The target is a DUF7718 domain-containing protein from Chloroflexota.

Target sequence: MSETQFIVYLDEAQRNRYRHWHIWRFGEITGFLIQYEAFINEQWYPVVRYDATHGQPHRDVLHPDGSQSKEMYSYYNNAEVVTIGKQDIFRNWQQYRASFEREMER

Starting nanobody binder, numbered sequentially along the chain: QVQLVEYGGGSVQAGGYLRLSCVASGSSFSFESMGWYRQAPGKERELVASIFLGRWTAYADSVKGRFTISRDNAKNTVYLQMNSLKPEDTAVYYCAAYDLDYSNKLYWGQGTQVTVSS

Computed backbone of the complex, before any changes:
Amino acid sequence: MSETQFIVYLDEAQRNRYRHWHIWRFGEITGFLIQYEAFINEQWYPVVRYDATHGQPHRDVLHPDGSQSKEMYSYYNNAEVVTIGKQDIFRNWQQYRASFEREMER
Amino acid sequence: QVQLVEYGGGSVQAGGYLRLSCVASGSSFSFESMGWYRQAPGKERELVASIFLGRWTAYADSVKGRFTISRDNAKNTVYLQMNSLKPEDTAVYYCAAYDLDYSNKLYWGQGTQVTVSS
């Protein structure tokens, strides 16, 4: 069993980051969390999360009011969802941030 | 600066239990991973259990179902509940923590001895 974890900052101002964690066993990813985090008003917020809690990979879009919107990736394996989720976050984090900030203003 | 202090180790008969604790200072637990490693004489240090961001857990196969990692963010403390102990669990147990915010640095406690007699 091995564990991999790291952060990648998505901009030069270091106010946006990708967080990555996974567990590797015998050629498989058996647990993972990847998420986009935004630094807003002097604190870090999780905004989008992909994980496989309870054995099924899914995406959570996290809202400032504490609610979340969930999408299941039930027909994908963990490695596929890590790839999908990383691409989604790296391509779309600005849109996720803008939506989150608009919701904070309401 | 991160400081980690383990306690709760000791000697116990096979089939018994122990609860290790690790008190951390200097870093926030809400964004970091913590774990328990162990090292038996003549062996390499191995990951026993980890808890990531206070919620996502993983266990070595040799301890799964017997050991439980948990975290109390209010007390800045991580625990390892060790049930159904075996002589093979005899080792020095180390608390470990990542501080990803400043140096991506892995910090270690001084270790606590666990001895399981047959």

Every structure and effect on binding here is a computed prediction, presumably a reasonable guess, and none has been measured.

## Design 1: p.Tyr98Arg

Q: Is predicted binding impaired by p.Tyr98Arg, in the binder's CDR3 loop?

A: Not at all; it's enhanced. The starting binder cannot be placed reliably on the target, whereas this one settles with Arg98 against target Gln5. A long, flexible side chain may suit that spot better than a ring. This design becomes the reference, the best so far, on which further mutations are made.

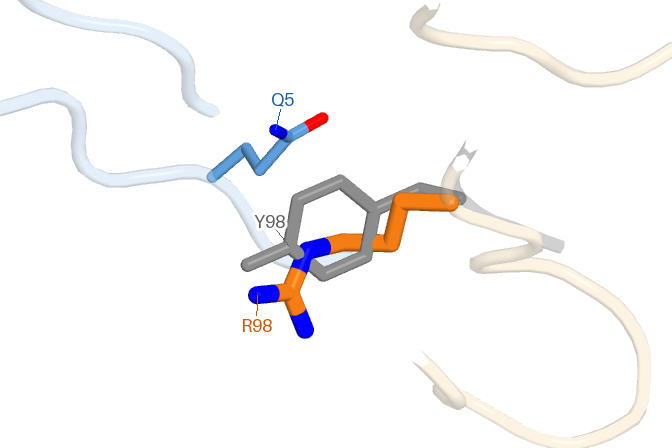
The p.Tyr98Arg mutation beside target Gln5, with the old side chain gray, the new one orange and the target blue. In every panel, a dashed line is a polar contact in that particular model; the text goes by what most predictions agree on, which may be fewer bonds.

## Design 2: p.Leu53Trp and p.Ala58Val

Q: With p.Leu53Trp and p.Ala58Val in CDR2, is the binder predicted to be stronger or weaker than the reference?

A: Much weaker. In the reference, binder Leu53 rests on target Arg19 and binder Ala58 on target Ile23. With both enlarged, no dependable pose emerges. Crowding is plausible, but neither mutation can be blamed alone.

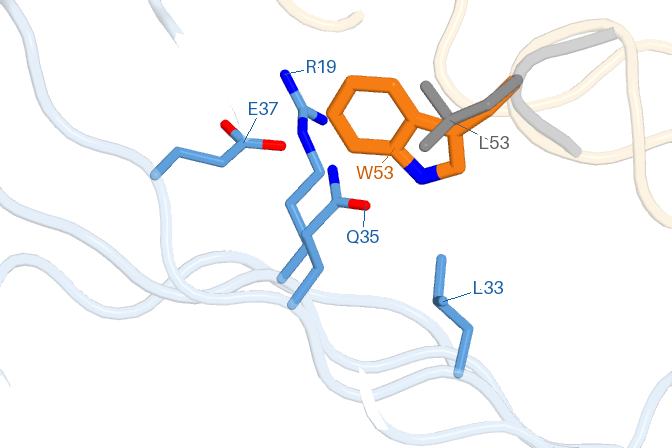
The p.Leu53Trp mutation, overlaid on the reference pose near target Arg19, Leu33, Gln35 and Glu37.

## Design 3: p.Asp101Ala

Q: In which direction does p.Asp101Ala, in CDR3, push modelled binding?

A: Upward. Binder Asp101 forms salt bridges with target Arg17 and Arg19, while alanine only grazes target Ile7, Tyr9 and Arg17. Meanwhile, binder Glu32 comes to lie against target Arg19. The aspartate's bridges may not repay the cost of stripping water from its charge. The mutation joins the reference.

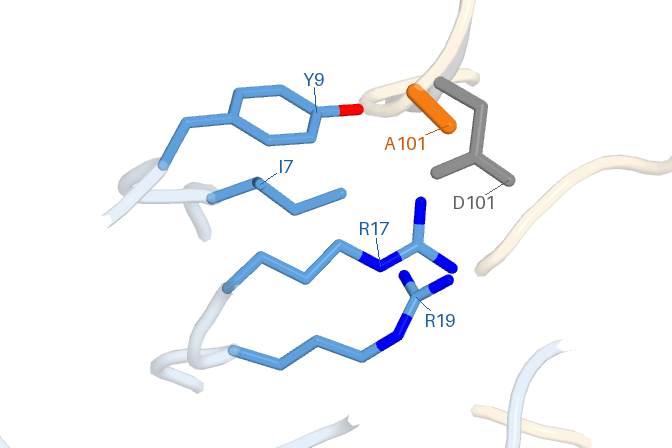
The p.Asp101Ala mutation among target Ile7, Tyr9, Arg17 and Arg19.

## Design 4: p.Leu100Arg

Q: Should we expect the p.Leu100Arg variant to bind worse than the reference?

A: Yes, far worse. Leu100, in CDR3, lies along a target strand at Gln5, Phe6 and Ile7. With arginine there, the binder's placement becomes uncertain. A long, charged side chain probably makes a poor substitute for leucine on this partly hydrophobic patch.

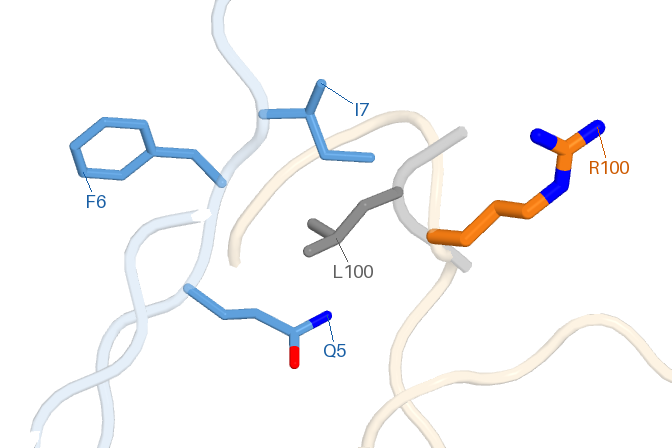
The p.Leu100Arg mutation beside target Gln5, Phe6 and Ile7.

## Design 5: p.Leu100His

Q: Is the p.Leu100His variant likely to gain or lose affinity?

A: It is predicted to lose a great deal. The binder's leucine covers target Gln5, Phe6 and Ile7, but histidine yields no trustworthy complex. Its flat, polar ring presumably cannot reproduce the fit of a branched hydrocarbon.

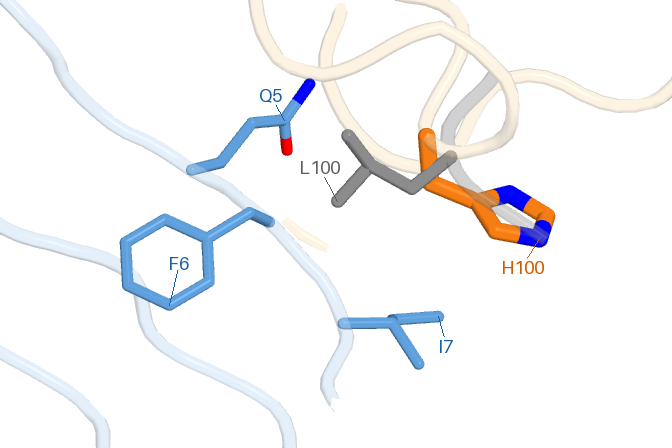
The p.Leu100His mutation near target Gln5, Phe6 and Ile7.

## Design 6: p.Arg98Asn

Q: Does p.Arg98Asn impair computed binding?

A: Yes, severely. Arginine and asparagine at this CDR3 position both touch target Gln5, so the contacts don't explain the drop. Arginine's reach or positive charge may supply something a short, neutral amide lacks.

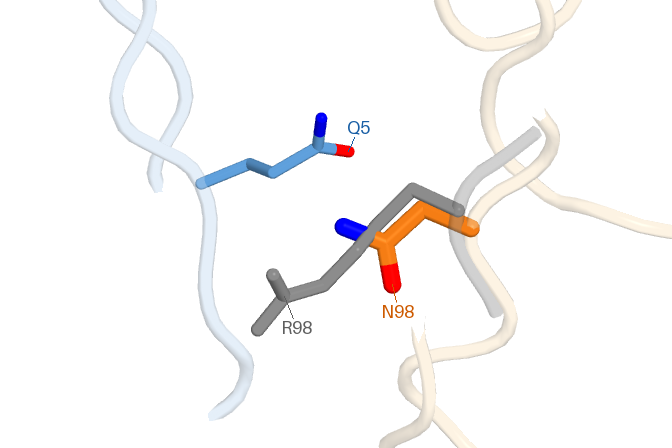
The p.Arg98Asn mutation next to target Gln5.

## Design 7: p.Trp56Tyr

Q: Which better describes the p.Trp56Tyr variant: a stronger binder than the reference, or a weaker one?

A: Neither; it is predicted to bind about equally. Both CDR2 rings lean on target Trp21 and Leu33. Tryptophan also meets target Arg49 and Thr53, hydrogen-bonding to the latter, whereas tyrosine touches and hydrogen-bonds to target Asp51. The trade appears even, and the reference keeps Trp56.

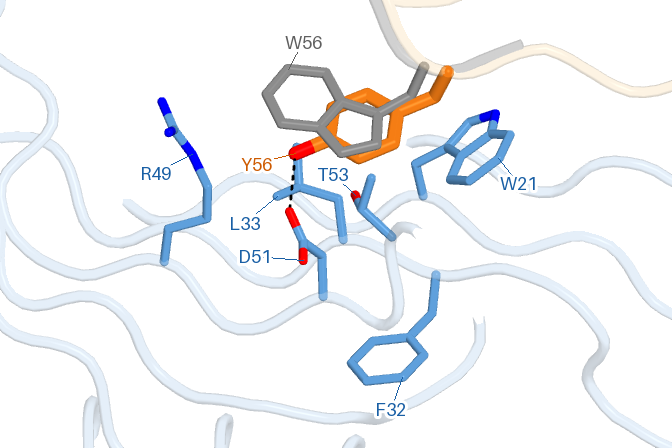
The p.Trp56Tyr mutation among target Trp21, Leu33, Arg49, Asp51 and Thr53.

## Design 8: p.Arg55Asn

Q: Which way does p.Arg55Asn, in CDR2, move predicted binding?

A: Sharply downward. Binder Arg55 sits near target Arg49, so removing its charge might seem to relieve repulsion. Yet the asparagine variant finds no convincing position on the target. The contacts don't reveal what the arginine contributes.

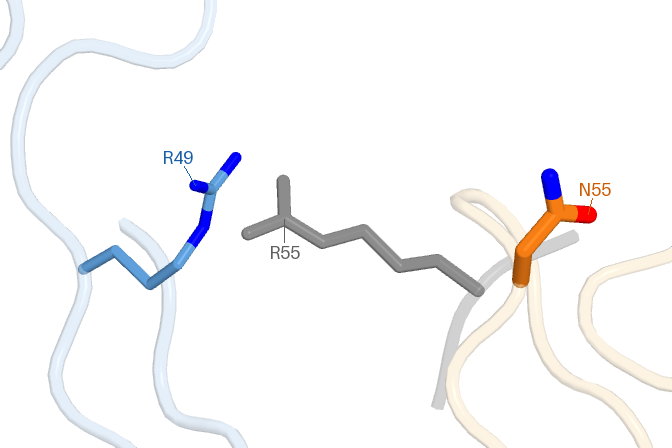
The p.Arg55Asn mutation, overlaid on the reference pose near target Arg49.

## Design 9: p.Leu100Gln

Q: Is the p.Leu100Gln variant expected to bind worse than the reference?

A: Yes, worse. The binder's glutamine keeps leucine's contacts with target Phe6 and Ile7, loses the one with Gln5 and adds a hydrogen bond to target Arg19. That bond apparently fails to make up for a less hydrophobic fit.

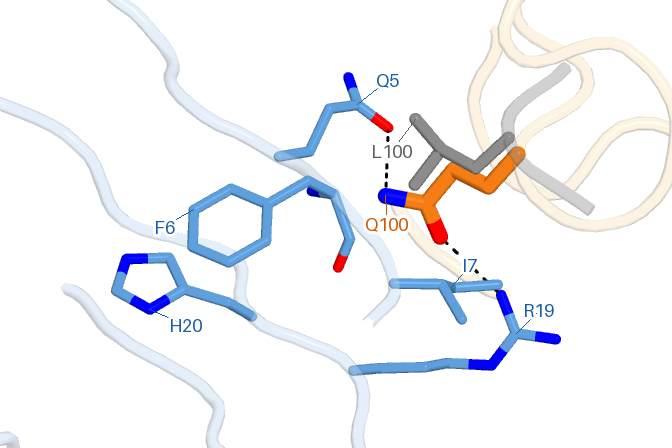
The p.Leu100Gln mutation with target Gln5, Phe6, Ile7 and Arg19.

## Design 10: p.Leu53Ile

Q: Would the binder be likely to gain or lose affinity with p.Leu53Ile?

A: A large loss is predicted. Both isomers rest against target Arg19, so the contacts offer no explanation. Isoleucine branches closer to the backbone, which might strain this part of CDR2 despite the unchanged size and hydrophobicity.

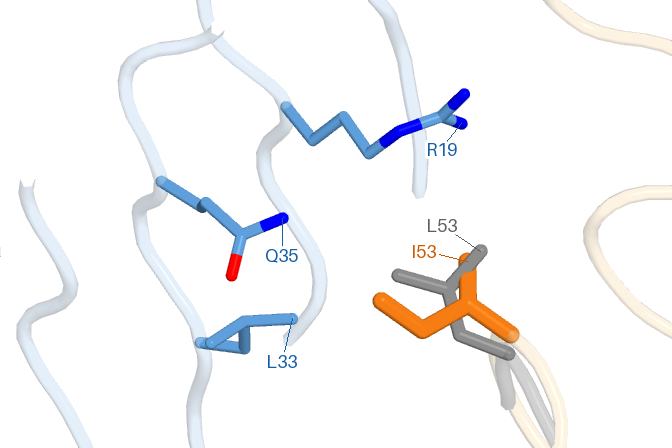
The p.Leu53Ile mutation near target Arg19, Leu33 and Gln35.

## Design 11: p.Leu100Thr

Q: Is modelled binding impaired by p.Leu100Thr?

A: Yes, greatly. Like leucine, the binder's threonine touches target Gln5, Phe6 and Ile7, and it adds a hydrogen bond to that glutamine. Having the same neighbours need not mean covering them as well, and threonine probably offers too little nonpolar surface.

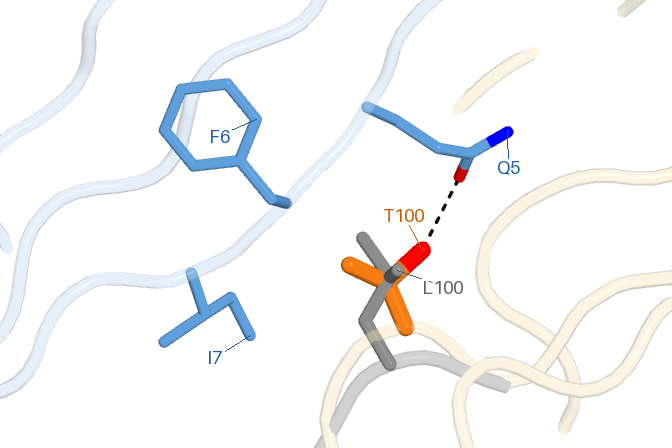
The p.Leu100Thr mutation alongside target Gln5, Phe6 and Ile7.

## Design 12: p.Glu32Trp

Q: Does p.Glu32Trp, in CDR1, make a stronger or a weaker binder?

A: A far weaker one, by prediction. Binder Glu32 lies against target Arg19 and forms a salt bridge with it, while the tryptophan variant has no well-defined pose. The lost charge pairing, the added bulk or both could be responsible.

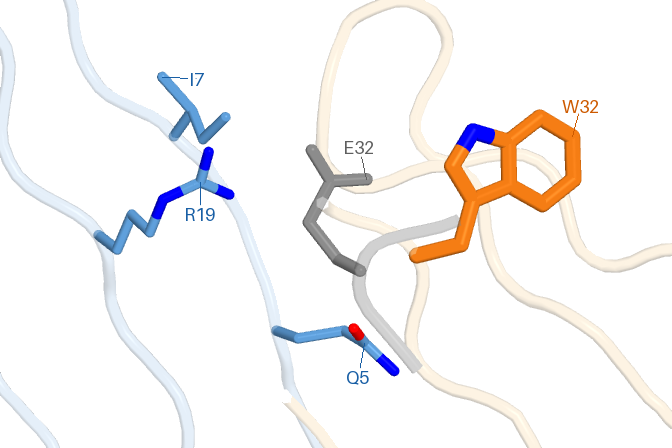
The p.Glu32Trp mutation, overlaid on the reference pose near target Gln5, Ile7 and Arg19.

## Design 13: p.Leu53Pro and p.Tyr59Phe

Q: In which direction do p.Leu53Pro and p.Tyr59Phe together push computed binding?

A: Steeply downward. In the reference's CDR2, Leu53 contacts target Arg19 and the Tyr59 backbone hydrogen-bonds to target Arg25. The double mutant cannot be positioned with confidence. Proline may distort the loop, and phenylalanine could in principle keep a backbone bond, but this design doesn't separate their effects.

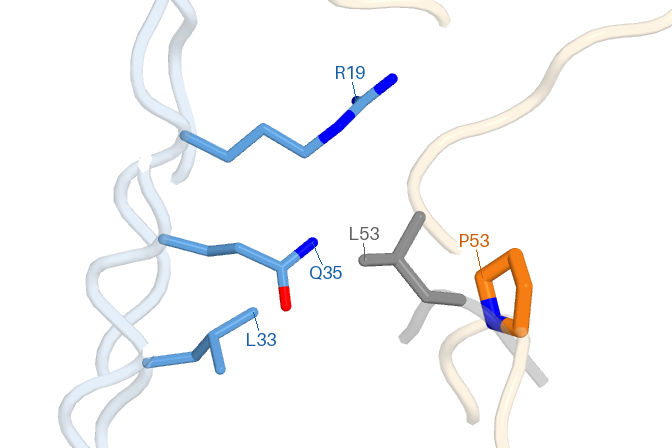
The p.Leu53Pro mutation, overlaid on the reference pose near target Arg19, Leu33 and Gln35.

## Design 14: p.Phe52Ile

Q: Is affinity likely to rise or fall with p.Phe52Ile?

A: It is expected to fall a long way. Phe52, in CDR2, spans target Gln5, Trp21 and Leu33, and with isoleucine the binding pose is left in doubt. Since both side chains are hydrophobic, shape is the likelier problem.

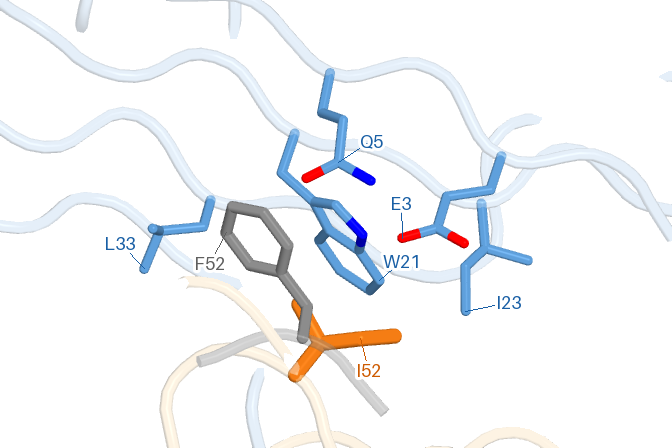
The p.Phe52Ile mutation among target Glu3, Gln5, Trp21, Ile23 and Leu33.

## Design 15: p.Glu32Asp and p.Phe52Leu

Q: Is a variant carrying p.Glu32Asp and p.Phe52Leu likely to gain or lose affinity?

A: It is predicted to gain. Binder Asp32 keeps the salt bridge to target Arg19 without glutamate's packing. Binder Leu52 retains target Trp21 but gives up Gln5 and Leu33, and binder Trp56 gains a hydrogen bond to target Asp51. The smaller side chains may let the loops seat better, though neither mutation can be credited alone. Both enter the reference.

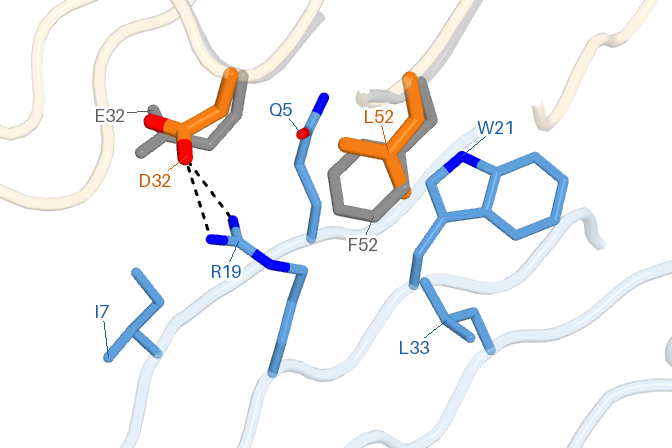
The p.Phe52Leu and p.Glu32Asp mutations with target Gln5, Arg19, Trp21 and Leu33.

## Design 16: p.Tyr59Gly

Q: Does p.Tyr59Gly, in CDR2, impair predicted binding?

A: No, it's preserved. The hydrogen bond to target Arg25 comes from the backbone, and glycine still makes it, which may explain the tolerance. Binder Asp61 gains contact with target Phe26, and binder Lys64 is no longer near the like charge of target Arg25, with no clear net benefit. The reference keeps Tyr59.

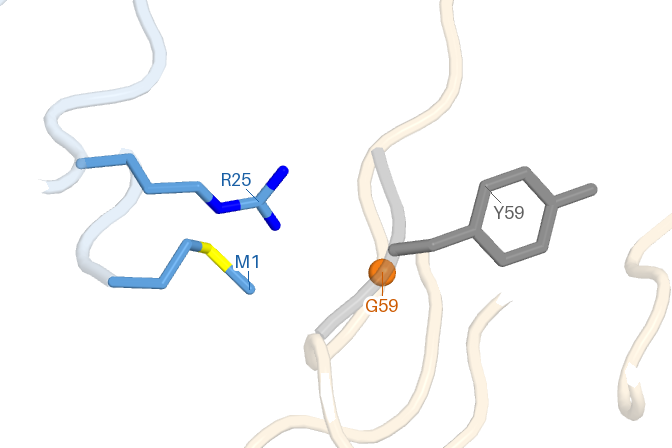
The p.Tyr59Gly mutation near target Met1 and Arg25.

## Design 17: p.Ser50Thr

Q: Is the p.Ser50Thr variant modelled as a stronger or a weaker binder than the reference?

A: A stronger one. Threonine at this CDR2 position keeps serine's hydrogen bond to target Glu3 and also nestles against that residue, while binder Leu52 now reaches target Leu33. The extra methyl group probably fills space without sacrificing the hydroxyl. This design becomes the reference.

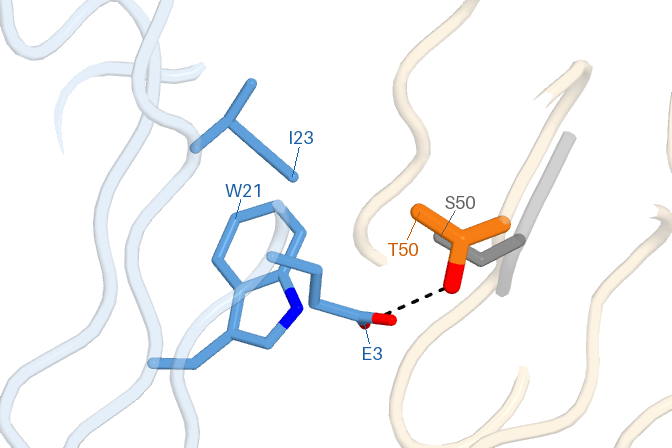
The p.Ser50Thr mutation beside target Glu3, Trp21 and Ile23.

## Design 18: p.Leu100Ser

Q: Where does p.Leu100Ser send predicted binding?

A: Downward. The binder's serine touches target Gln5 and Ile7 and hydrogen-bonds to the former, but loses leucine's contact with target Phe6. Again, a polar bond seems a poor exchange for hydrophobic cover. The contacts don't explain why serine costs less than threonine, though the two are compared with different references.

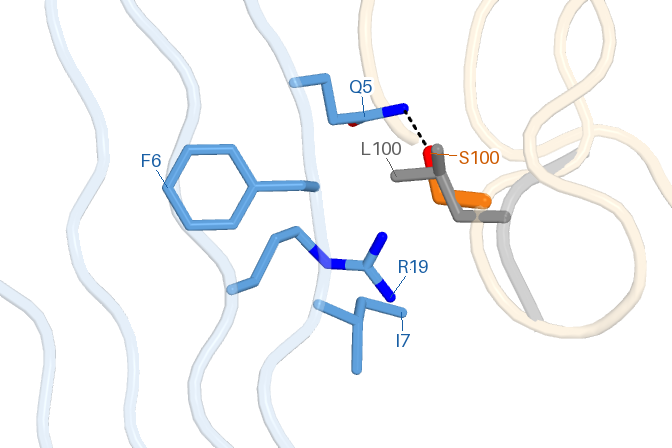
The p.Leu100Ser mutation with target Gln5, Phe6, Ile7 and Arg19.

## Design 19: p.Arg98Ser

Q: Should we expect worse binding than the reference from p.Arg98Ser?

A: Yes, much worse. Binder Arg98 lies against target Gln5, whereas serine hydrogen-bonds to it instead. As tyrosine and asparagine also fare worse here, arginine's length, its charge or both probably matter.

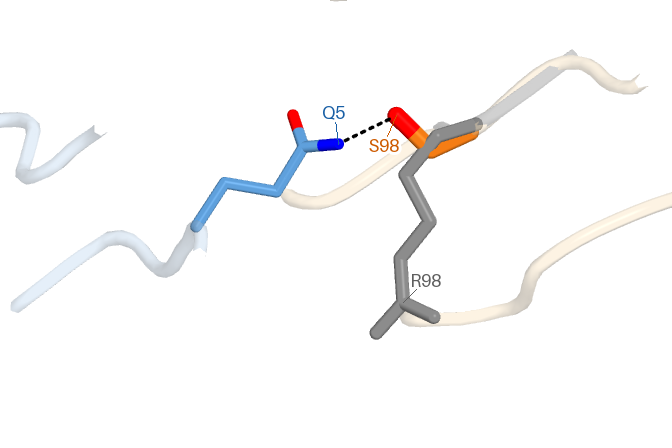
The p.Arg98Ser mutation beside target Gln5.

## The best design

Design 17 is the best overall and is predicted to bind far better than the start, with a confidently modelled interface. It carries p.Glu32Asp, p.Ser50Thr, p.Phe52Leu, p.Tyr98Arg and p.Asp101Ala.

Final sequence: QVQLVEYGGGSVQAGGYLRLSCVASGSSFSFDSMGWYRQAPGKERELVATILLGRWTAYADSVKGRFTISRDNAKNTVYLQMNSLKPEDTAVYYCAARDLAYSNKLYWGQGTQVTVSS

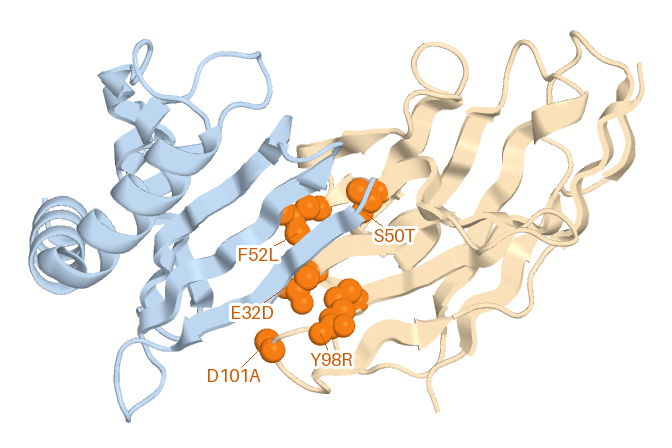
The final complex, with the target pale blue, the binder pale orange and side chains that differ from the start as orange spheres.

## What this target wants

In CDR3, the predictions favor Arg98 against target Gln5 and hydrophobic Leu100 across target Gln5, Phe6 and Ile7. They prefer alanine to aspartate at binder position 101. Around target Arg19, they favor an acidic side chain at binder position 32 and leucine at 53.

In CDR2, they favor Thr50 bonding to target Glu3, with Leu52 (tested only alongside Asp32) and a hydrogen-bonding aromatic at 56 covering target Trp21 and Leu33. Binder Arg55 is preferred to asparagine despite its positive neighbour. Position 59 bonds through its backbone and tolerates glycine. Binder Ser33, Leu47, Ala58 and Asp61 complete the modelled interface, but none is tested alone.

The predictions argue against polar or charged residues at binder position 100, short polar ones at 98, isoleucine at 52 or 53, and tryptophan at 32. They also caution against trading a well-fitted side chain for an extra hydrogen bond.